The target is a bacterial transcription elongation factor GreA/GreB C-terminal domain-containing protein.

Target sequence: MDKRKVVERIQEYLAAELKAASTSSSPDAEQAAAELSRLQLMYRFLPIRELGAEDVVCPAALVELQFGAARAFYFIAPQGGGLITEVDGHPVQVLTPRSPIGEALMGRRVGDRVQVQTRGGVREYMVLSIR

Starting nanobody, numbered sequentially along the chain: EVQLVESGGGLVQPGGSLRLSCAASGVTVSSSNVGWFRQAPGKGREFVATHQKIGVSSRTNYADSVKGRFTISRDNAGNSVYLQMNSLRAEDTAVYYCLFVDGYFGDNPDEESYWGQGTQVTVSS

Folding the sequences together gives this model.
């Protein structure tokens, strides 16, 4: 999974949503456009550093987690979580350090087991990779 | 407690149809970004379809391999998500999972994601 492709997919989504908001005259569209513009600017200046097995989870990290038999990628955006995207068919969820999963992940290392309290109960994840 | 229960899988011949359902409790379909993903034996999960709203518009996205054959939809009253699968092929054989991301786009720290337990779809000639 290439982290720069993930950021590219997110930016493509934001650009499309900004275009949709700019062609609408509703007050909700104006508020959404301001929020989307702020996020687009954040991504434009987001420092992207290549990470590896010796690094800890931090903002702008792409993390692979194992949950039971499942594996999924999570991009830790400083702001603007909740997007579901994909690179080459592989799912990527965008979350923030302030989400339950994101908060539990900050500072963790490859191989760590992390318990996250959610409204669906306690979930255990294992950090498989940090990129 | 959040629960996602997939159903509607089964054995079907090539060219047949199935409709998968994902019934949610403890999380609200109308306020969630949702998706369907599938996993064939020995492979990772792959994207099938999403229906999500981050700005003002709802977007439906499909994997190229299923475009024109599969349709994702929501039933807000029944708090459920569907995947209508038509013209099924052997390569569609997989366990299908629904995904809900419940939360607020932006600076809201409340986003949470939930996977269902899966429903098996087998397409055999």
């Amino acid at each position: 999974m290439d982290k720069r492709k993930v950021v590219e997919r997110i930016q493509e989504y934001l650009a499309a949503e900004l275009k949709a908001a700019s062609t609408s005259s509703s007050p909700d569209a104006e508020q959404a456009a301001a929020e989307l513009s702020r996020l687009q600017l954040m991504y434009r200046f987001l420092p992207i550093r290549e990470l590896g097995a010796e690094d800890v989870v931090c903002p702008a990290a792409l993390v692979e987690l194992q949950f039971g038999a499942a594996r999924a990628f999570y991009f830790i955006a400083p702001q603007g979580g909740g997007l579901i995207t994909e690179v080459d068919g592989h799912p990527v969820q965008v979350l923030t350090p302030r989400s339950p999963i994101g908060e539990a992940l900050m500072g963790r290392r490859v191989g760590d087991r992390v318990q996250v309290q959610t409204r669906g109960g306690v979930r255990e994840y294992m950090v498989l990779s940090i990129r | 407690e959040v629960q996602l229960v997939e159903s509607g899988g089964g054995l079907v011949q090539p060219g047949g149809s199935l409709r998968l359902s994902c019934a949610a409790s403890g999380v609200t379909v109308s306020s969630s970004n949702v998706g369907w993903f599938r996993q064939a034996p020995g492979k990772g999960r792959e994207f099938v379809a999403t229906h999500q709203k981050i700005g003002v518009s709802s977007r439906t996205n499909y994997a190229d391999s299923v475009k024109g054959r599969f349709t994702i939809s929501r039933d807000n009253a029944g708090n459920s998500v569907y995947l209508q699968m038509n013209s099924l092929r052997a390569e569609d054989t997989a366990v299908y999972y629904c995904l809900f991301v419940d939360g607020y786009f932006g600076d809201n720290p409340d986003e949470e994601s939930y996977w269902g337990q899966g429903t098996q779809v087998t397409v055999s000639s």

All structures and binding changes here are computational predictions, not experimental observations.

## Design 1

Problem: What does L99V+D102P+D107E, all in CDR3, do to the starting nanobody?

Solution: Predicted binding is reduced. L99 rests against target I84 and Q93, whereas the shorter valine only grazes I84. Proline still touches target R119 but lacks the charge for D102's salt bridge, and E107 loses the backbone hydrogen bond to target R98. Any of these losses could contribute. The starting nanobody remains the current lead.

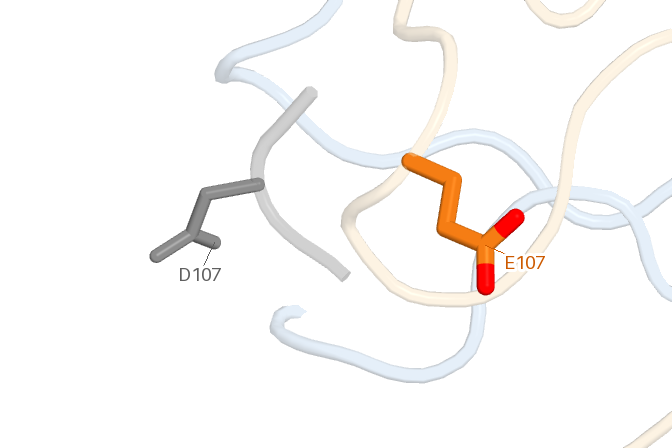
Close-up of D107E, with the old side chain gray and the new one orange; target residues, blue in these close-ups, are too distant to appear. Here and below, any dashes link polar atoms that lie close in one sampled model; a bond that most other predictions lack is treated as absent in the text.

## Design 2

Problem: How does the lead respond to V56W+L99Y+G106Y, in CDR2 and CDR3?

Solution: Predicted binding is greatly reduced, and the complex cannot be modelled reliably. In the lead, V56 touches target A21 and A29, L99 meets target I84 and Q93, and G106 hydrogen-bonds backbone to backbone with target G80. Aromatic rings may crowd these sites, but no culprit can be singled out.

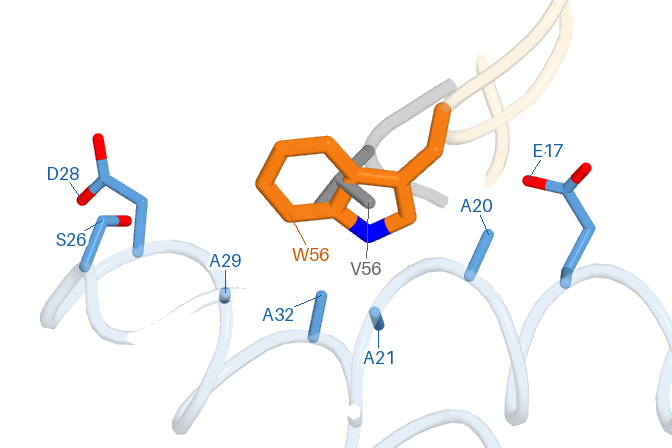
V56W beside target E17, A20, A21 and A29.

## Design 3

Problem: What follows from V34M+Q52W+S57R, in CDR1 and CDR2?

Solution: This is a far poorer predicted binder, with no trustworthy placement on the target. The lead's V34 hardly reaches target I84, but Q52 hydrogen-bonds to that residue's backbone and S57 to target E17. Larger side chains plausibly disrupt these close polar contacts, though the new geometry is unknown.

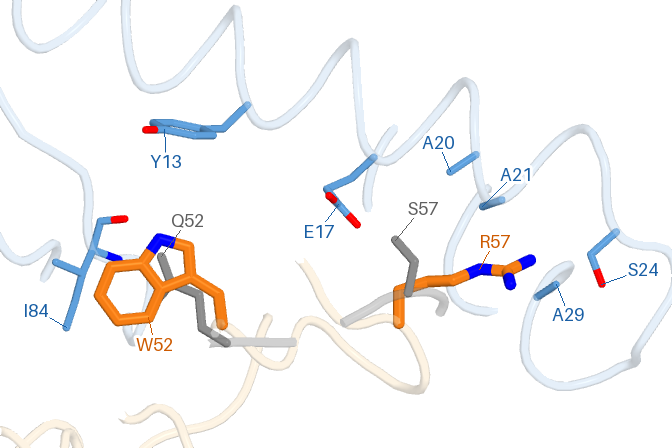
Q52W and S57R near target Y13, E17 and I84.

## Design 4

Problem: What happens with G55R alone, in CDR2?

Solution: Predicted binding is improved. Glycine only brushes target E17 and L36. Arginine lays its long side chain against target A32 and L36 and forms salt bridges with target D28 and E35. The backbone at binder positions 55 to 57 also gains hydrogen bonds to target E17. Matching a helical surface that is both acidic and hydrophobic probably outweighs some lost packing nearby. This becomes the current lead.

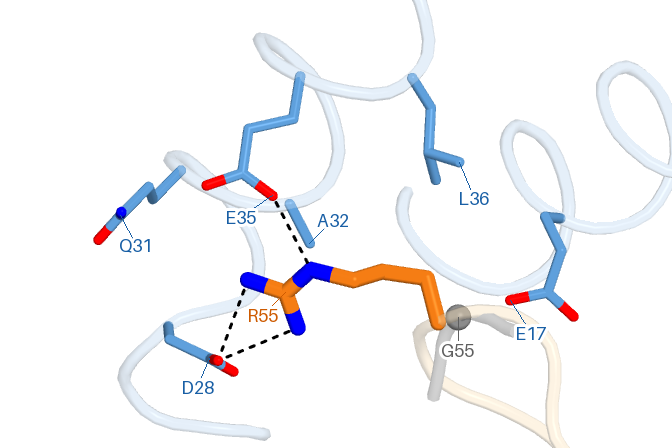
G55R among target E17, D28, A32, E35 and L36.

## Design 5

Problem: How does I54M+R55Y+G106L, in CDR2 and CDR3, compare with this lead?

Solution: It is a poorer predicted binder. Y55 touches target Y13, E17 and L36 but cannot form arginine's salt bridges. M54 keeps target Y13 while exchanging E17 for G82 and L83. L106 reaches target E35 and L39 but gives up a backbone hydrogen bond to G81. The added packing may not repay the lost polar contacts.

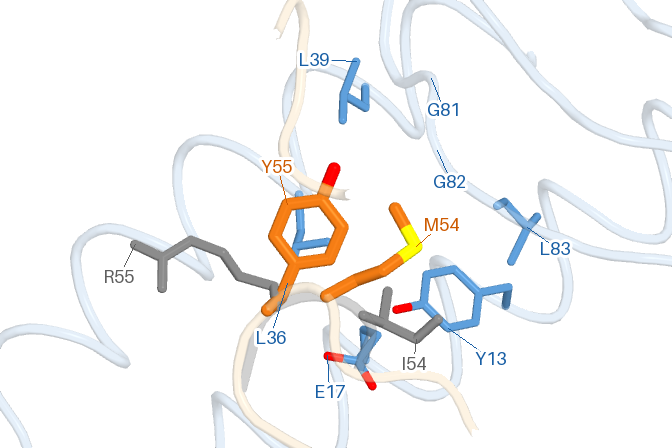
R55Y and I54M with target Y13, E17, L36 and L83.

## Design 6

Problem: What is the effect of I54L+L99Y+S113R, in CDR2 and CDR3?

Solution: The set is predicted to destabilize the complex severely. L54 keeps isoleucine's contacts, and R113 retains serine's hydrogen bond to target Q93 while adding one to the target F73 backbone. Y99 loses target Q93, and framework F37 loses target I84. These changes hardly explain so large a drop. L99Y also appears in Design 2, making crowding there a suspicion, though it is never tested alone.

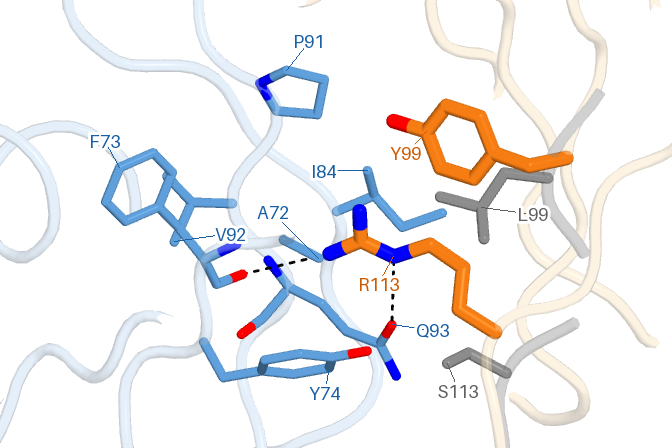
S113R and L99Y near target F73, Y74, I84 and Q93.

## Design 7

Problem: How does the single CDR3 substitution E112Y fare?

Solution: Predicted binding is reduced. E112 lies against target P100 and T118, forms a salt bridge with target R119 and hydrogen-bonds to its backbone. Tyrosine keeps only the T118 contact. In this lead, the neutral ring apparently cannot make up for the lost packing and charge pairing.

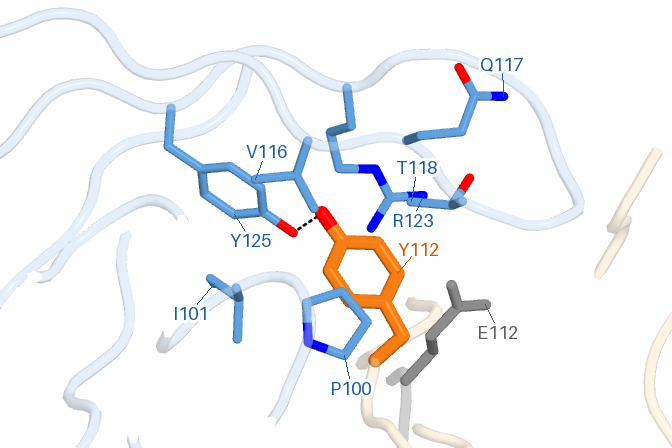
E112Y beside target P100, T118 and R123.

## Design 8

Problem: What does F105V, in CDR3, do to the complex?

Solution: It is predicted to destabilize the complex. Phenylalanine spans target L14, G80, G81 and L83, whereas valine reaches only L83. Binder R55 also loses some of its contacts. The large ring probably fills a hydrophobic space between helix and loop that valine leaves partly empty.

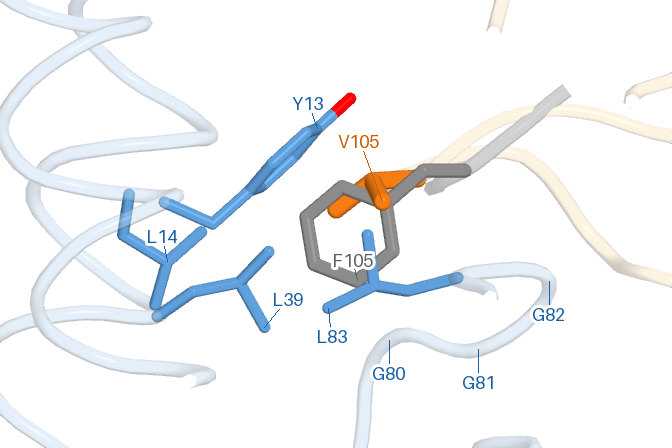
F105V with target L14, G80, G81 and L83.

## Design 9

Problem: Where does G26H+E112D+S113E, in CDR1 and CDR3, leave predicted binding?

Solution: It is reduced. D112 keeps the negative charge but, being shorter, loses target T118 and R119 and touches only P100. E113 gains a salt bridge with target R123 and hydrogen bonds to target Y74 and Y125. H26, in place of a glycine that grazes target R119, finds no lasting partner. The gains at 113 seem insufficient to offset losses at 112 and elsewhere.

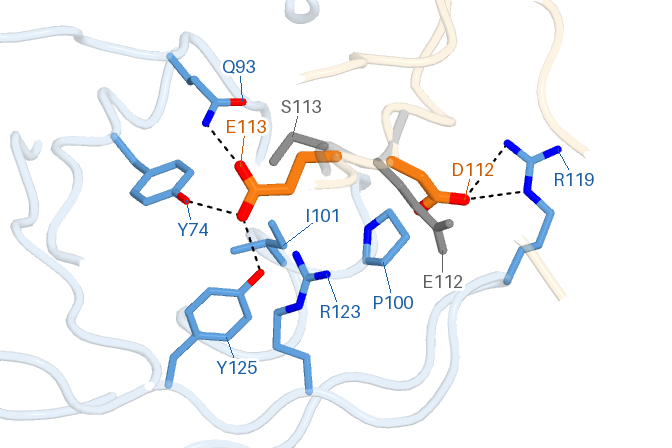
S113E and E112D near target Y74, P100, R119 and R123.

## Design 10

Problem: How does Q52N+N108D+E111Q, in CDR2 and CDR3, change the lead?

Solution: The result is a better predicted binder. The shorter N52 preserves the hydrogen bond to the target I84 backbone, adds one to target Y13 and packs against Y13 and L83. Q111 keeps its bond to the target T96 backbone and gains one to that of G81, plausibly because an amide can donate hydrogen bonds where a carboxylate cannot. Position 108 has no stable partner before or after, and binder R55 loses its salt bridge with target D28. The credit cannot be divided, and all three substitutions enter the current lead.

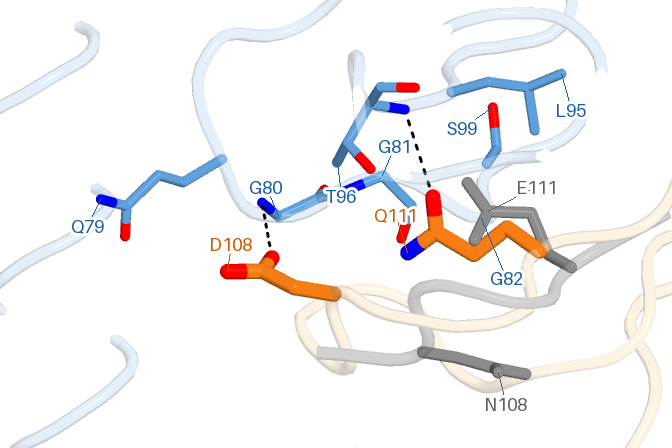
E111Q and N108D with target G81, G82, L95 and T96.

## Design 11

Problem: What comes of G106D, in CDR3?

Solution: Predicted binding is essentially unchanged. Glycine lightly touches target L39, G80 and G81, while D106 forms a backbone hydrogen bond with G81. The new carboxylate has no evident partner, which may explain why little is gained. The lead keeps G106.

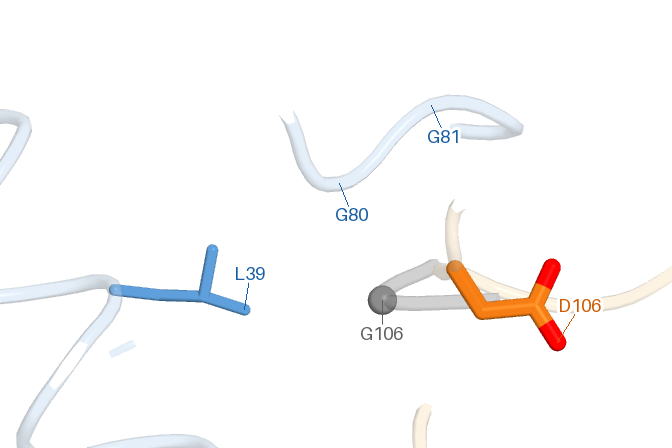
G106D beside target L39, G80 and G81.

## Design 12

Problem: How does the lead respond to D108P+Q111F+E112N, all in CDR3?

Solution: Predicted binding is reduced. F111 adds packing on target L95, but its ring cannot make glutamine's hydrogen bonds to the target G81 and T96 backbones. Short, neutral N112 loses target P100 and R119, keeping only T118. Position 108 stays out of contact. The missing polar interactions are a likely cause.

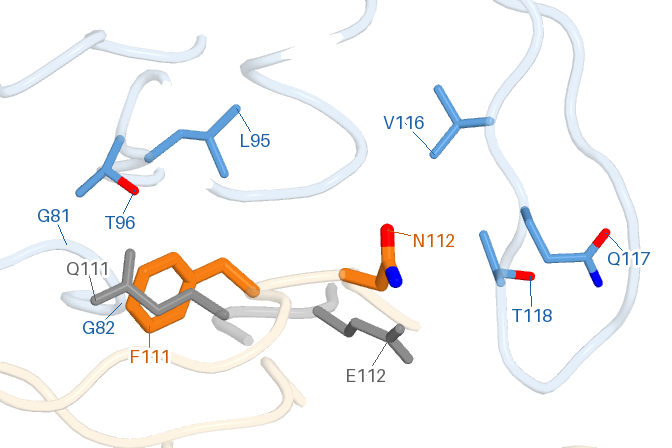
Q111F and E112N near target G81, L95, T96 and T118.

## Design 13

Problem: What is the effect of P109E, in CDR3?

Solution: Predicted binding stays about the same. Proline only skims target R98, and glutamate makes no persistent contact. An opposite charge nearby evidently does not guarantee a salt bridge. The lead keeps P109.

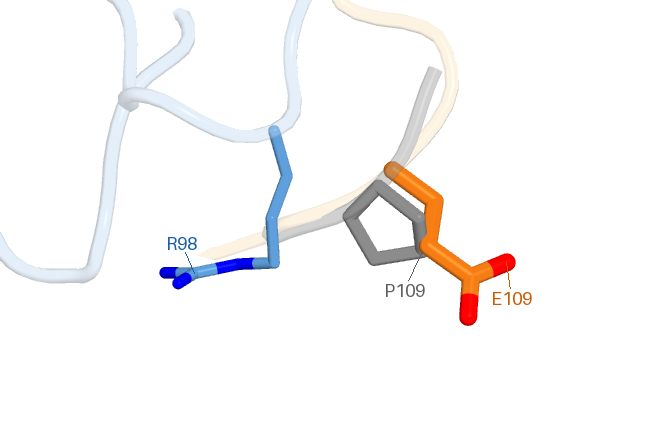
P109E near target R98.

## Design 14

Problem: What happens with G26Y+R59H+E112Y, one substitution in each CDR?

Solution: Predicted binding is roughly unchanged, so the lead stands. Y112 loses glutamate's polar bonds to target R119 but, unlike in Design 7, packs against target P100, T118 and R119. H59 keeps arginine's contact with target Y13 and adds A16 and a hydrogen bond to E17. Y26 has no regular partner. Either the retained packing or the histidine might compensate for the lost salt bridge.

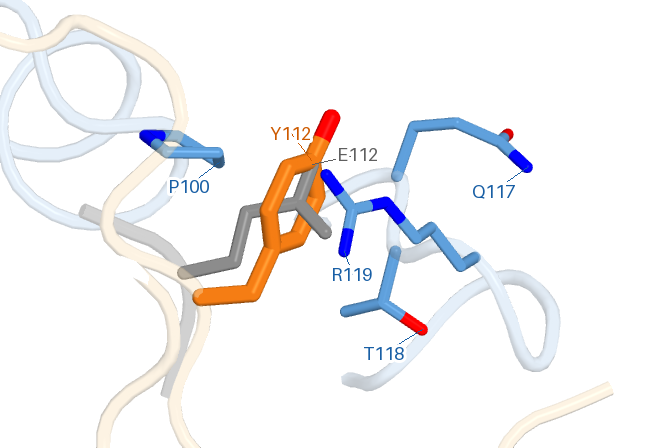
E112Y with target P100, T118 and R119.

## Design 15

Problem: How does I54F+V56I+S113F, in CDR2 and CDR3, compare with the lead?

Solution: It is a poorer predicted binder. F54 leaves target Y13 and E17 for L36. I56 loses valine's backbone hydrogen bond to target E17 and its packing on E17, A20 and A21. F113 trades a hydrogen bond with target Q93 for packing on Y74, Q93 and L95. The added bulk may push CDR2 out of its fit against the helix.

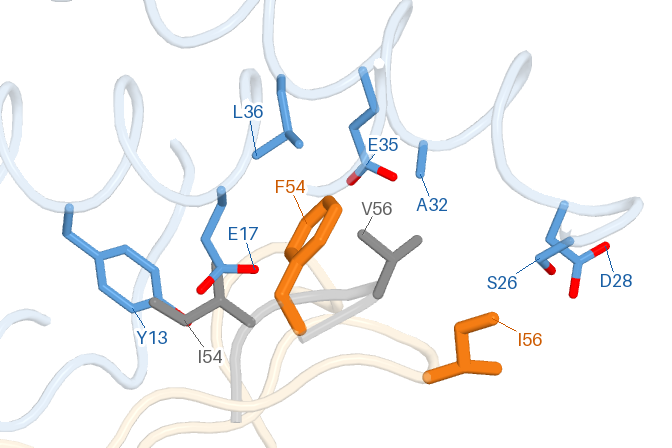
V56I and I54F near target Y13, E17, D28 and L36.

## Design 16

Problem: What follows from G35L+G103D+D108T, in CDR1 and CDR3?

Solution: Predicted binding is sharply reduced, and no dependable bound arrangement emerges. In the lead, G35 and G103 just reach target I84 and G82 respectively, and D108 has no steady contact. The glycines may provide clearance or backbone shapes that other residues cannot, but this remains conjecture.

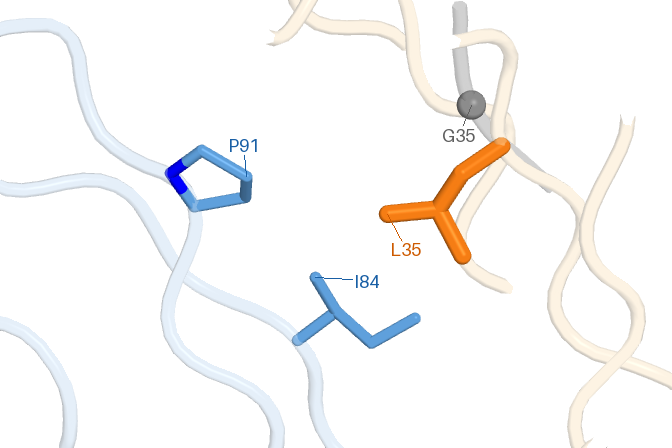
G35L beside target I84 and P91.

## Design 17

Problem: What does G26R+R55G+G103Q, spread over the three CDRs, do?

Solution: The combination is predicted to destabilize the complex. Returning position 55 to glycine removes the salt bridge with target E35 and the packing on A32 and L36, while binder V56 loses target A20 and A21. R26 gains a backbone hydrogen bond to target R119, and Q103, like glycine, only grazes target G82. Given Design 4, losing R55 is the likeliest cause.

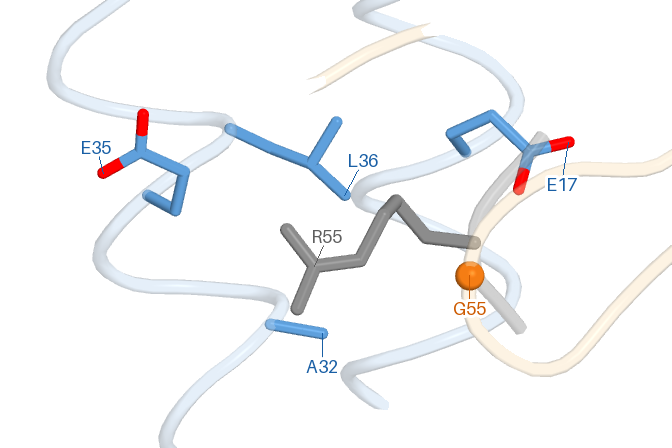
R55G with target E17, A32, E35 and L36.

## What the target wants

The best overall is Design 10, carrying Q52N+G55R+N108D+E111Q. It is a far better predicted binder than the start, with a confidently modelled interface.

Final sequence: EVQLVESGGGLVQPGGSLRLSCAASGVTVSSSNVGWFRQAPGKGREFVATHNKIRVSSRTNYADSVKGRFTISRDNAGNSVYLQMNSLRAEDTAVYYCLFVDGYFGDDPDQESYWGQGTQVTVSS

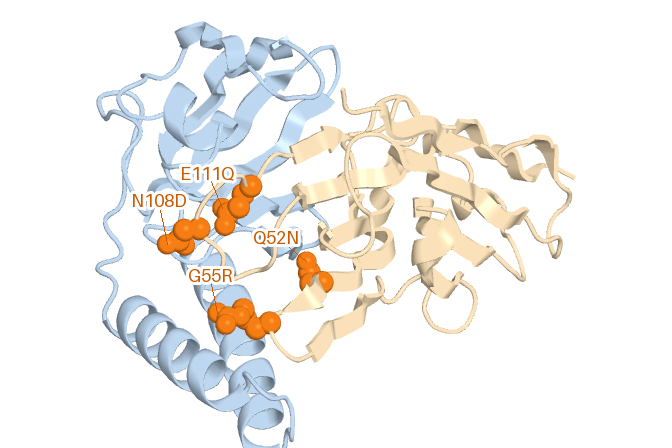
The final complex, with the target pale blue, the binder pale orange and the side chains that differ from the start as orange spheres.

Against the target's helices, the predictions favor arginine at binder position 55, pairing with target E35 and covering A32 and L36, and a large hydrophobic ring at 105, beside target L14. Single substitutions support both choices. The best design also keeps I54 and V56 against the helix bearing target Y13 and E17, with S57 hydrogen-bonded to E17.

On the target's strands, binder F37, L99 and V101 supply hydrophobic cover for I84, and framework F47 meets E86 and G89. Amides at binder positions 52 and 111 appear well suited to the target's exposed backbone, although they were introduced together. At 112, glutamate is favored, having the length and charge to engage target R119 alongside binder D102.

The predictions argue against shrinking F105 or removing R55. More tentatively, since these substitutions came in groups, they disfavor shortening E112, placing aromatic rings at 52, 54, 56 or 99, and replacing G35 with a bulky residue. Adding an acid at 106 or 109, where it finds no charged partner, brings no predicted benefit.